A binder for this site on a bacterial BrnT family toxin had to cover nonpolar groups while accommodating the charges beside them. The surface combined strands bearing phenylalanine, isoleucine and histidine with helical segments and arginine-bearing loops, and any polar group taken out of water there would need a new partner. All structures and changes in binding described here were computed by a model that assessed predicted interfaces, and none was measured.

Target sequence: MARARFEWDSKKDEGNPEKHGVSFARAQFAFADPHRVIAEDIQHSSDERRHYCFGWVDGGILTVRFTFRNDVIRIFGAGYWRKGRRIYERENKIHRRASRRPQGYS

Starting minibinder, 75 residues: MIRRKLILSEAELIEALVYAYLLVKDPSELTINVERLPDGTYSVVFTAEDTPGGRRLFDRFMRLLEEVIERIRRR

The starting design met the target mainly through its first helix. Binder L13, I14 and L17 gathered around target F68, and binder E10 hydrogen-bonded to target H51. Farther along, E15 formed a salt bridge with target R36, while V18, Y21 and L22 lay against target F31, A2 and A32, respectively.

The I14M substitution, in the first helix, was predicted to diminish binding relative to the start. Isoleucine had rested against target H51, F66 and F68, whereas the methionine design could not be placed reliably on the target. Both side chains are nonpolar, so shape probably mattered: methionine is longer, unbranched and more flexible. The start remained the best design so far.

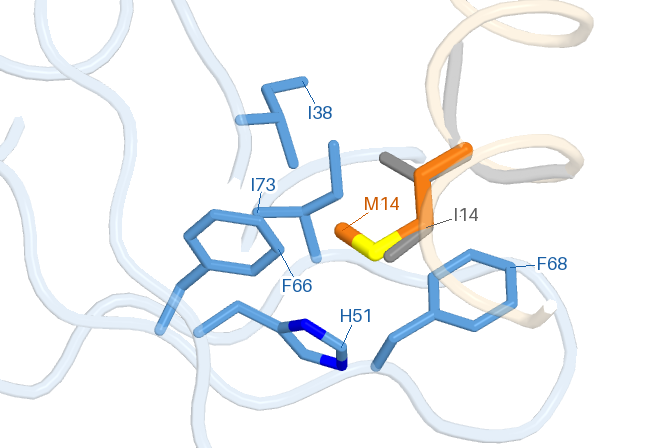
I14M laid onto the earlier pose, with the old side chain in gray, the new one in orange and target I38, H51, F66, F68 and I73 in blue. The close-ups each come from a single predicted structure, whose polar contacts are dashed; only those that persist from model to model count as bonds in the text.

With V34P, in the binder's second strand, the modelled interface improved. Valine had made no consistent contact, and proline only grazed target D71. The gains appeared elsewhere: binder L17 formed a backbone-to-backbone hydrogen bond with target A4, the backbone of V24 bonded to target R3, and P27 settled against that same arginine. Proline restricts the backbone and may have helped position nearby parts of the binder against the target's N-terminal segment. V34P was carried forward.

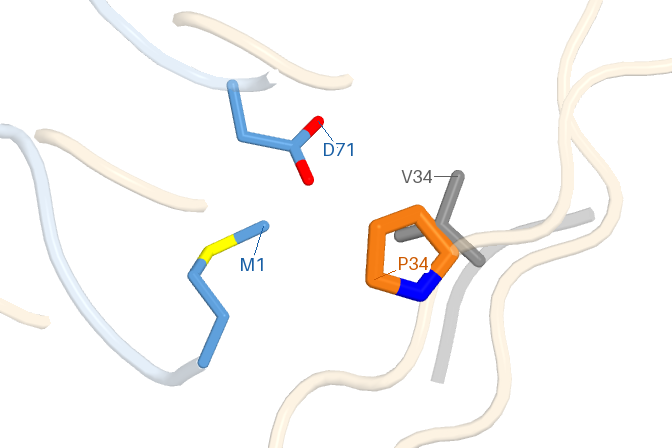
V34P beside target M1 and D71.

A11N, in the first helix, was computed to be strongly unfavorable and was dropped. Alanine had had no steady partner on the target, yet with asparagine the model found no dependable binding arrangement. The old contacts did not explain this, although a polar amide can be costly to bury without hydrogen-bond partners.

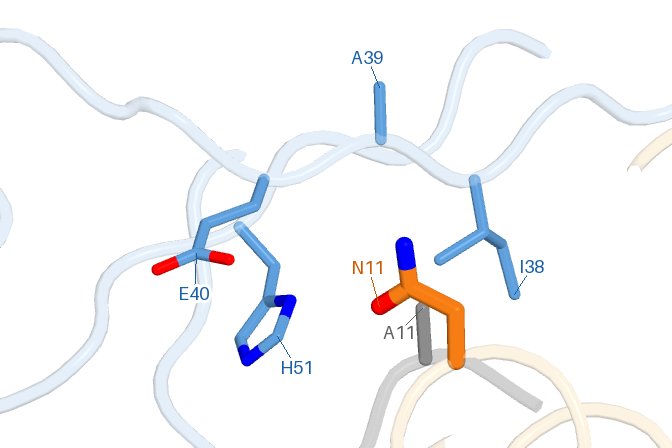
A11N with target I38, A39, E40 and H51.

The modelled interface deteriorated sharply when the loop substitutions V24A, D26E and P27R were combined. All three original residues had been near target R3, with V24 bonding through its backbone, D26 brushing it and P27 resting on it. The new design had no trustworthy pose and was set aside. Losing proline's rigidity or bringing two arginines together could have hurt, but the effects were not separated.

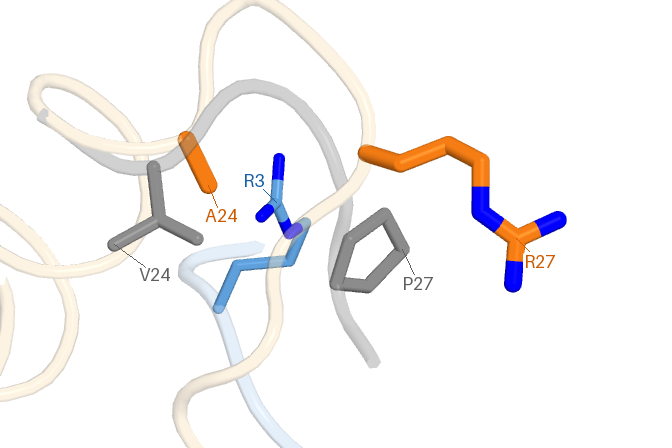
V24A and P27R superimposed on the earlier pose near target R3.

A design with E15A and A20L in the first helix and I32A in the second strand was predicted to diminish binding greatly. E15 had paired with target R36 and leaned on target I38, while A20 and I32 had only skimmed the target's N-terminal residues. Alanine could not preserve the salt bridge, which offered one explanation, but with three substitutions and an uncertain pose the cause stayed open. None was kept.

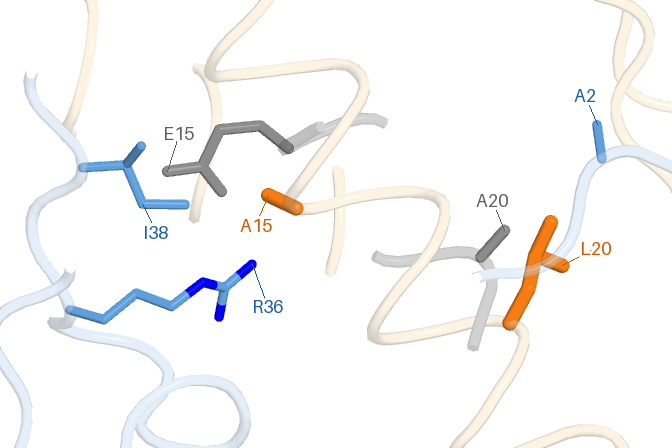
E15A and A20L with target A2, R36 and I38.

At the binder's C-terminus, R75L was predicted to be deleterious. Arginine had hydrogen-bonded to the backbone of target I38 and formed a salt bridge with target E91. A leucine side chain can do neither, which plausibly explained why this design lacked a well-defined placement. Arginine stayed.

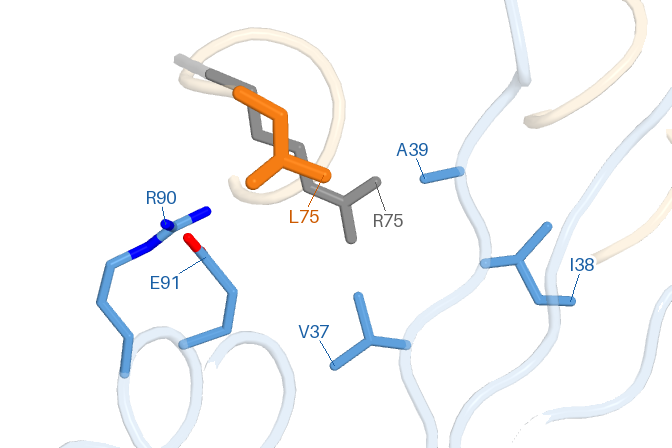
R75L near target V37, I38, A39, R90 and E91.

The loop substitution V24W was computed to be unfavorable and was not retained. V24 had bonded to target R3 through its backbone, which tryptophan could in principle also do, but the complex was no longer predicted with confidence. The bulky indole may have disturbed the loop's conformation.

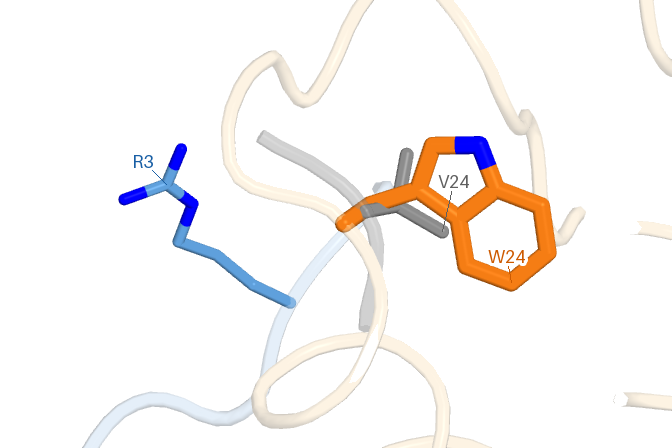
V24W next to target R3.

With P27D, in the same loop, the modelled interface deteriorated. Proline had lain against target R3. Aspartate offered a complementary charge, yet no reliable pose emerged, suggesting that the ring's shape or stiffness was worth more than a possible exposed salt bridge. The V34P design remained the best design so far.

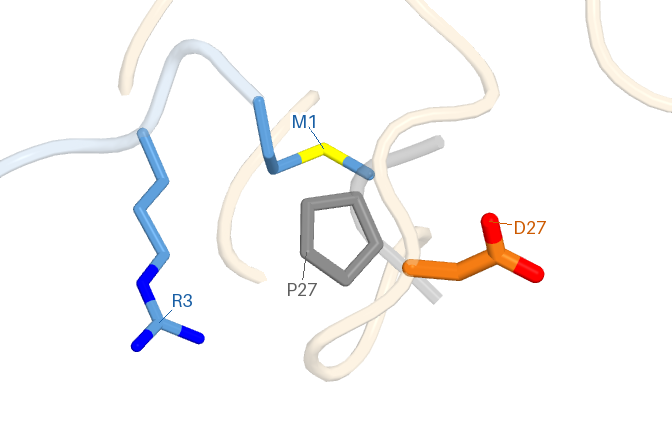
P27D with target M1 and R3.

Together, L13V, I32N and R71G were predicted to be severely deleterious. L13, in the first helix, had contacted target F68. I32 had lightly touched target M1 and A2, and R71, in the second helix, had just reached target R36. The new contacts could not be established. A shorter side chain at 13, a polar one in the strand or a helix-weakening glycine might each have contributed, and all three were discarded.

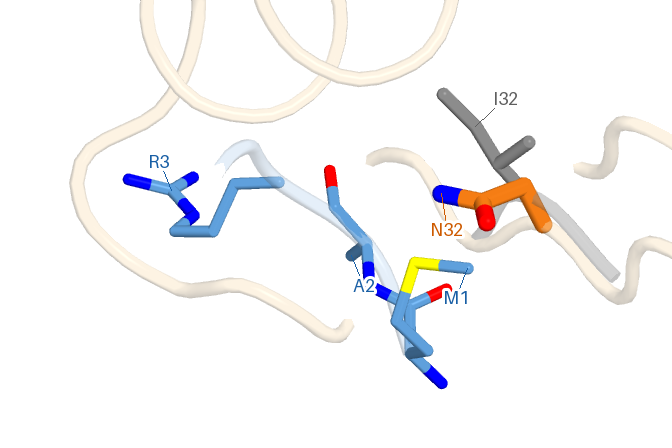
I32N overlaid on the earlier pose beside target M1, A2 and R3.

A11V, in the first helix, was predicted to boost binding greatly. Where alanine had made no lasting contact, valine nestled against target I38 and A39. Its branched hydrocarbon probably filled a nonpolar space over this target strand. That reading also fitted A11N, which had put a polar group of similar size in the same place. The design carrying V34P and A11V became the best design so far.

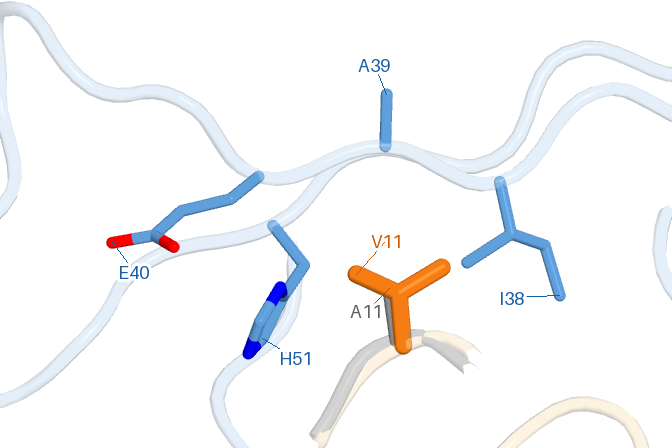
A11V with target I38, A39, E40 and H51.

The combination of K25E, D26Q and I32V was computed to be about neutral. Binder loop positions 25 and 26 made only glancing contact with target R3 before and after, which may be why their altered charges were tolerated. Position 32 lost a backbone-to-backbone hydrogen bond with target M1, and binder G40 lost its backbone bond to target R49, with little net effect. The substitutions were not adopted.

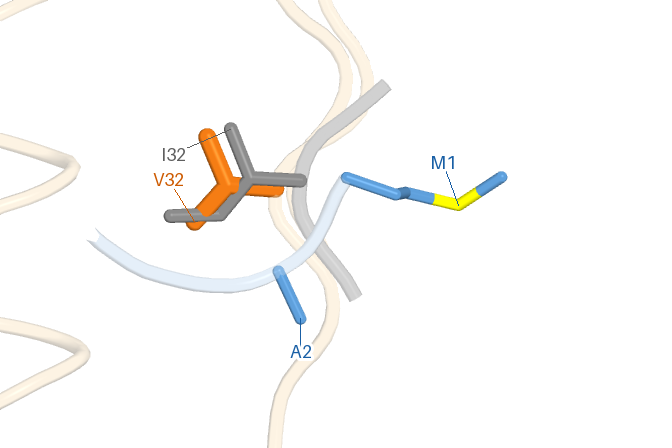
I32V beside target M1 and A2.

Y19I, in the first helix, left predicted binding essentially unchanged. Tyrosine had rested on target R36, which isoleucine scarcely reached. Binder L17 gained contact with target D71 and Y21 with target F6, while E10 lost its packing against target H51, and the backbone bonds from I32 to target M1 and G40 to target R49 disappeared. Gains and losses may have cancelled, and the best design so far stood.

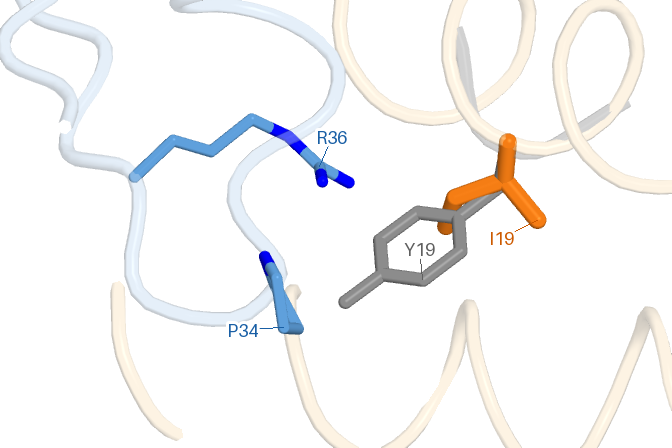
Y19I near the target's P34 and R36.

When Y19I was joined by Y21R and L22E, the modelled interface improved. I19 again made only marginal contact with target R36, and E22 lay against target A32 as leucine had. R21 kept tyrosine's contacts with target R3 and A4, also reached target F6, and hydrogen-bonded to the backbone of target A4. Arginine can pack with its aliphatic stem while donating hydrogen bonds from its tip, a plausible fit for this loop. Since Y19I alone had been neutral, the gain probably involved Y21R, L22E or both, but neither was tested singly. All three were carried forward.

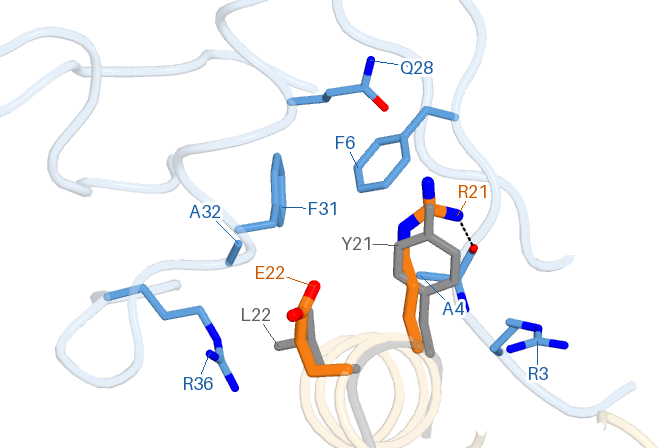
Y21R and L22E among target R3, A4, F6, Q28, F31, A32 and R36.

A design combining E10Q, L17E and Y42M was computed to be highly unfavorable. E10 had formed a salt bridge with target R49 and a hydrogen bond with target H51. L17 had contacted target M1, R3, A4 and F68, whereas Y42, in the third strand, had only brushed target F68. No credible pose remained. Placing a carboxylate in leucine's environment and neutralizing E10 were both reasonable suspects, though neither was isolated. The set was rejected.

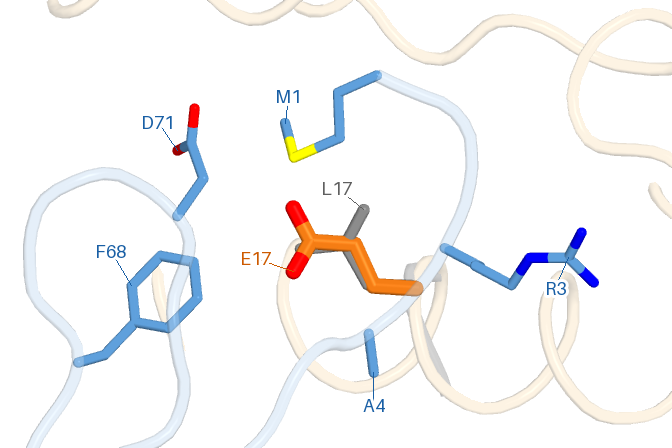
L17E laid onto the earlier pose with target M1, R3, A4, F68 and D71.

I14N was predicted to diminish binding sharply. In the best design so far, I14 sat among target I38, H51, F66 and F68, and with asparagine the binder's placement became uncertain. A small polar amide was probably a poor match for this largely nonpolar patch. Taken with I14M, the result suggested that both hydrophobicity and shape counted, and isoleucine was retained.

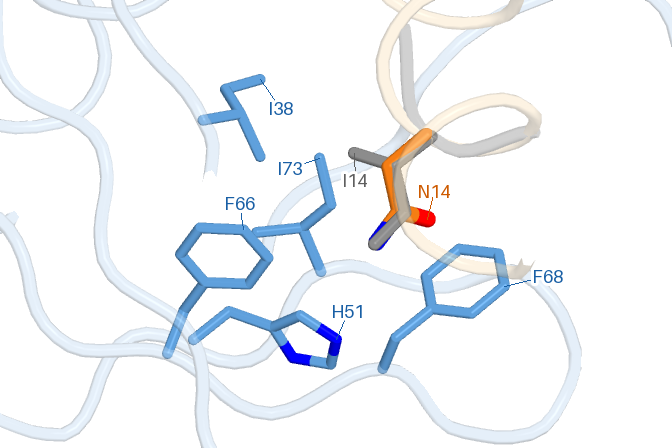
I14N superimposed on the earlier pose among target I38, H51, F66, F68 and I73.

V18I, one helical turn along, was predicted to be roughly neutral. Isoleucine met target F31 and R36 just as valine had, while binder I14 lost contact with target I38 and V24 lost its backbone bond to target R3. The extra carbon seemed to be accommodated without benefit, so valine stayed.

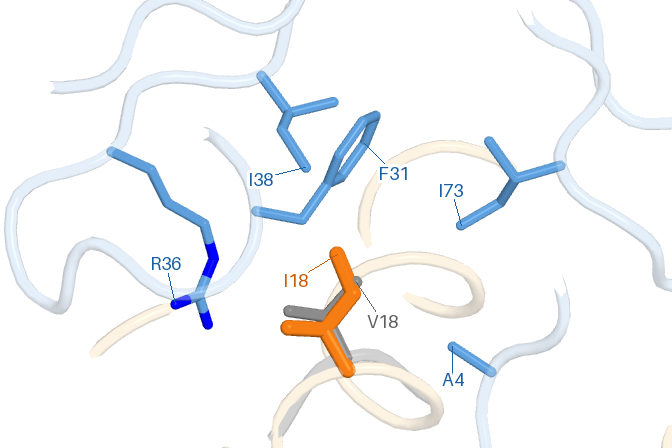
V18I with target A4, F31, R36, I38 and I73.

The best design overall carried A11V, Y19I, Y21R, L22E and V34P. Its interface was modelled with confidence and computed to be far more favorable than that of the start.

Final sequence: MIRRKLILSEVELIEALVIARELVKDPSELTINPERLPDGTYSVVFTAEDTPGGRRLFDRFMRLLEEVIERIRRR

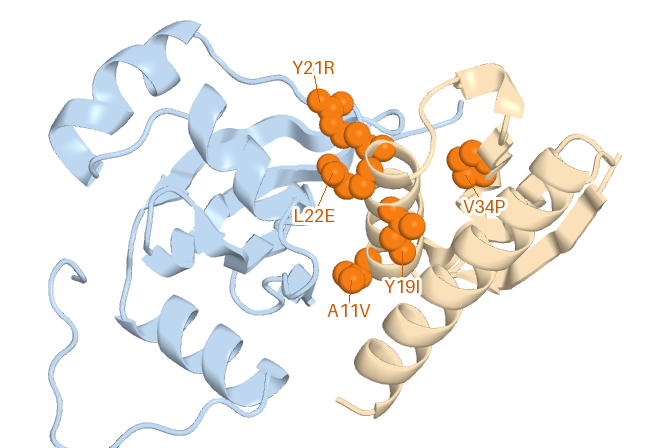
The whole final complex, with the target in pale blue, the binder in pale orange and the side chains that differ from the start as orange spheres.

For this target, the predictions favored a binder helix with an aliphatic face: valine at 11 against target I38 and A39, isoleucine at 14 among target I38, H51, F66 and F68, leucines at 13 and 17 on target F68, and valine or isoleucine at 18 by target F31. Around that face they favored complementary charges, with binder E10, E15 and R75 paired to target R49, R36 and E91, respectively. The evidence for binder positions 10, 13, 15 and 17 came only from contacts and combined substitutions.

Along the target's N-terminal segment, the predictions favored backbone hydrogen bonds and prolines at binder positions 27 and 34, with R21 and E22 supported as part of a group. Binder positions 19, 25 and 26 tolerated some change. The substitutions to avoid, by these predictions, were a polar amide at 11 or 14, flexible methionine at 14, bulky tryptophan at 24, aspartate in place of the proline at 27, and leucine in place of the charged, hydrogen-bonding arginine at 75.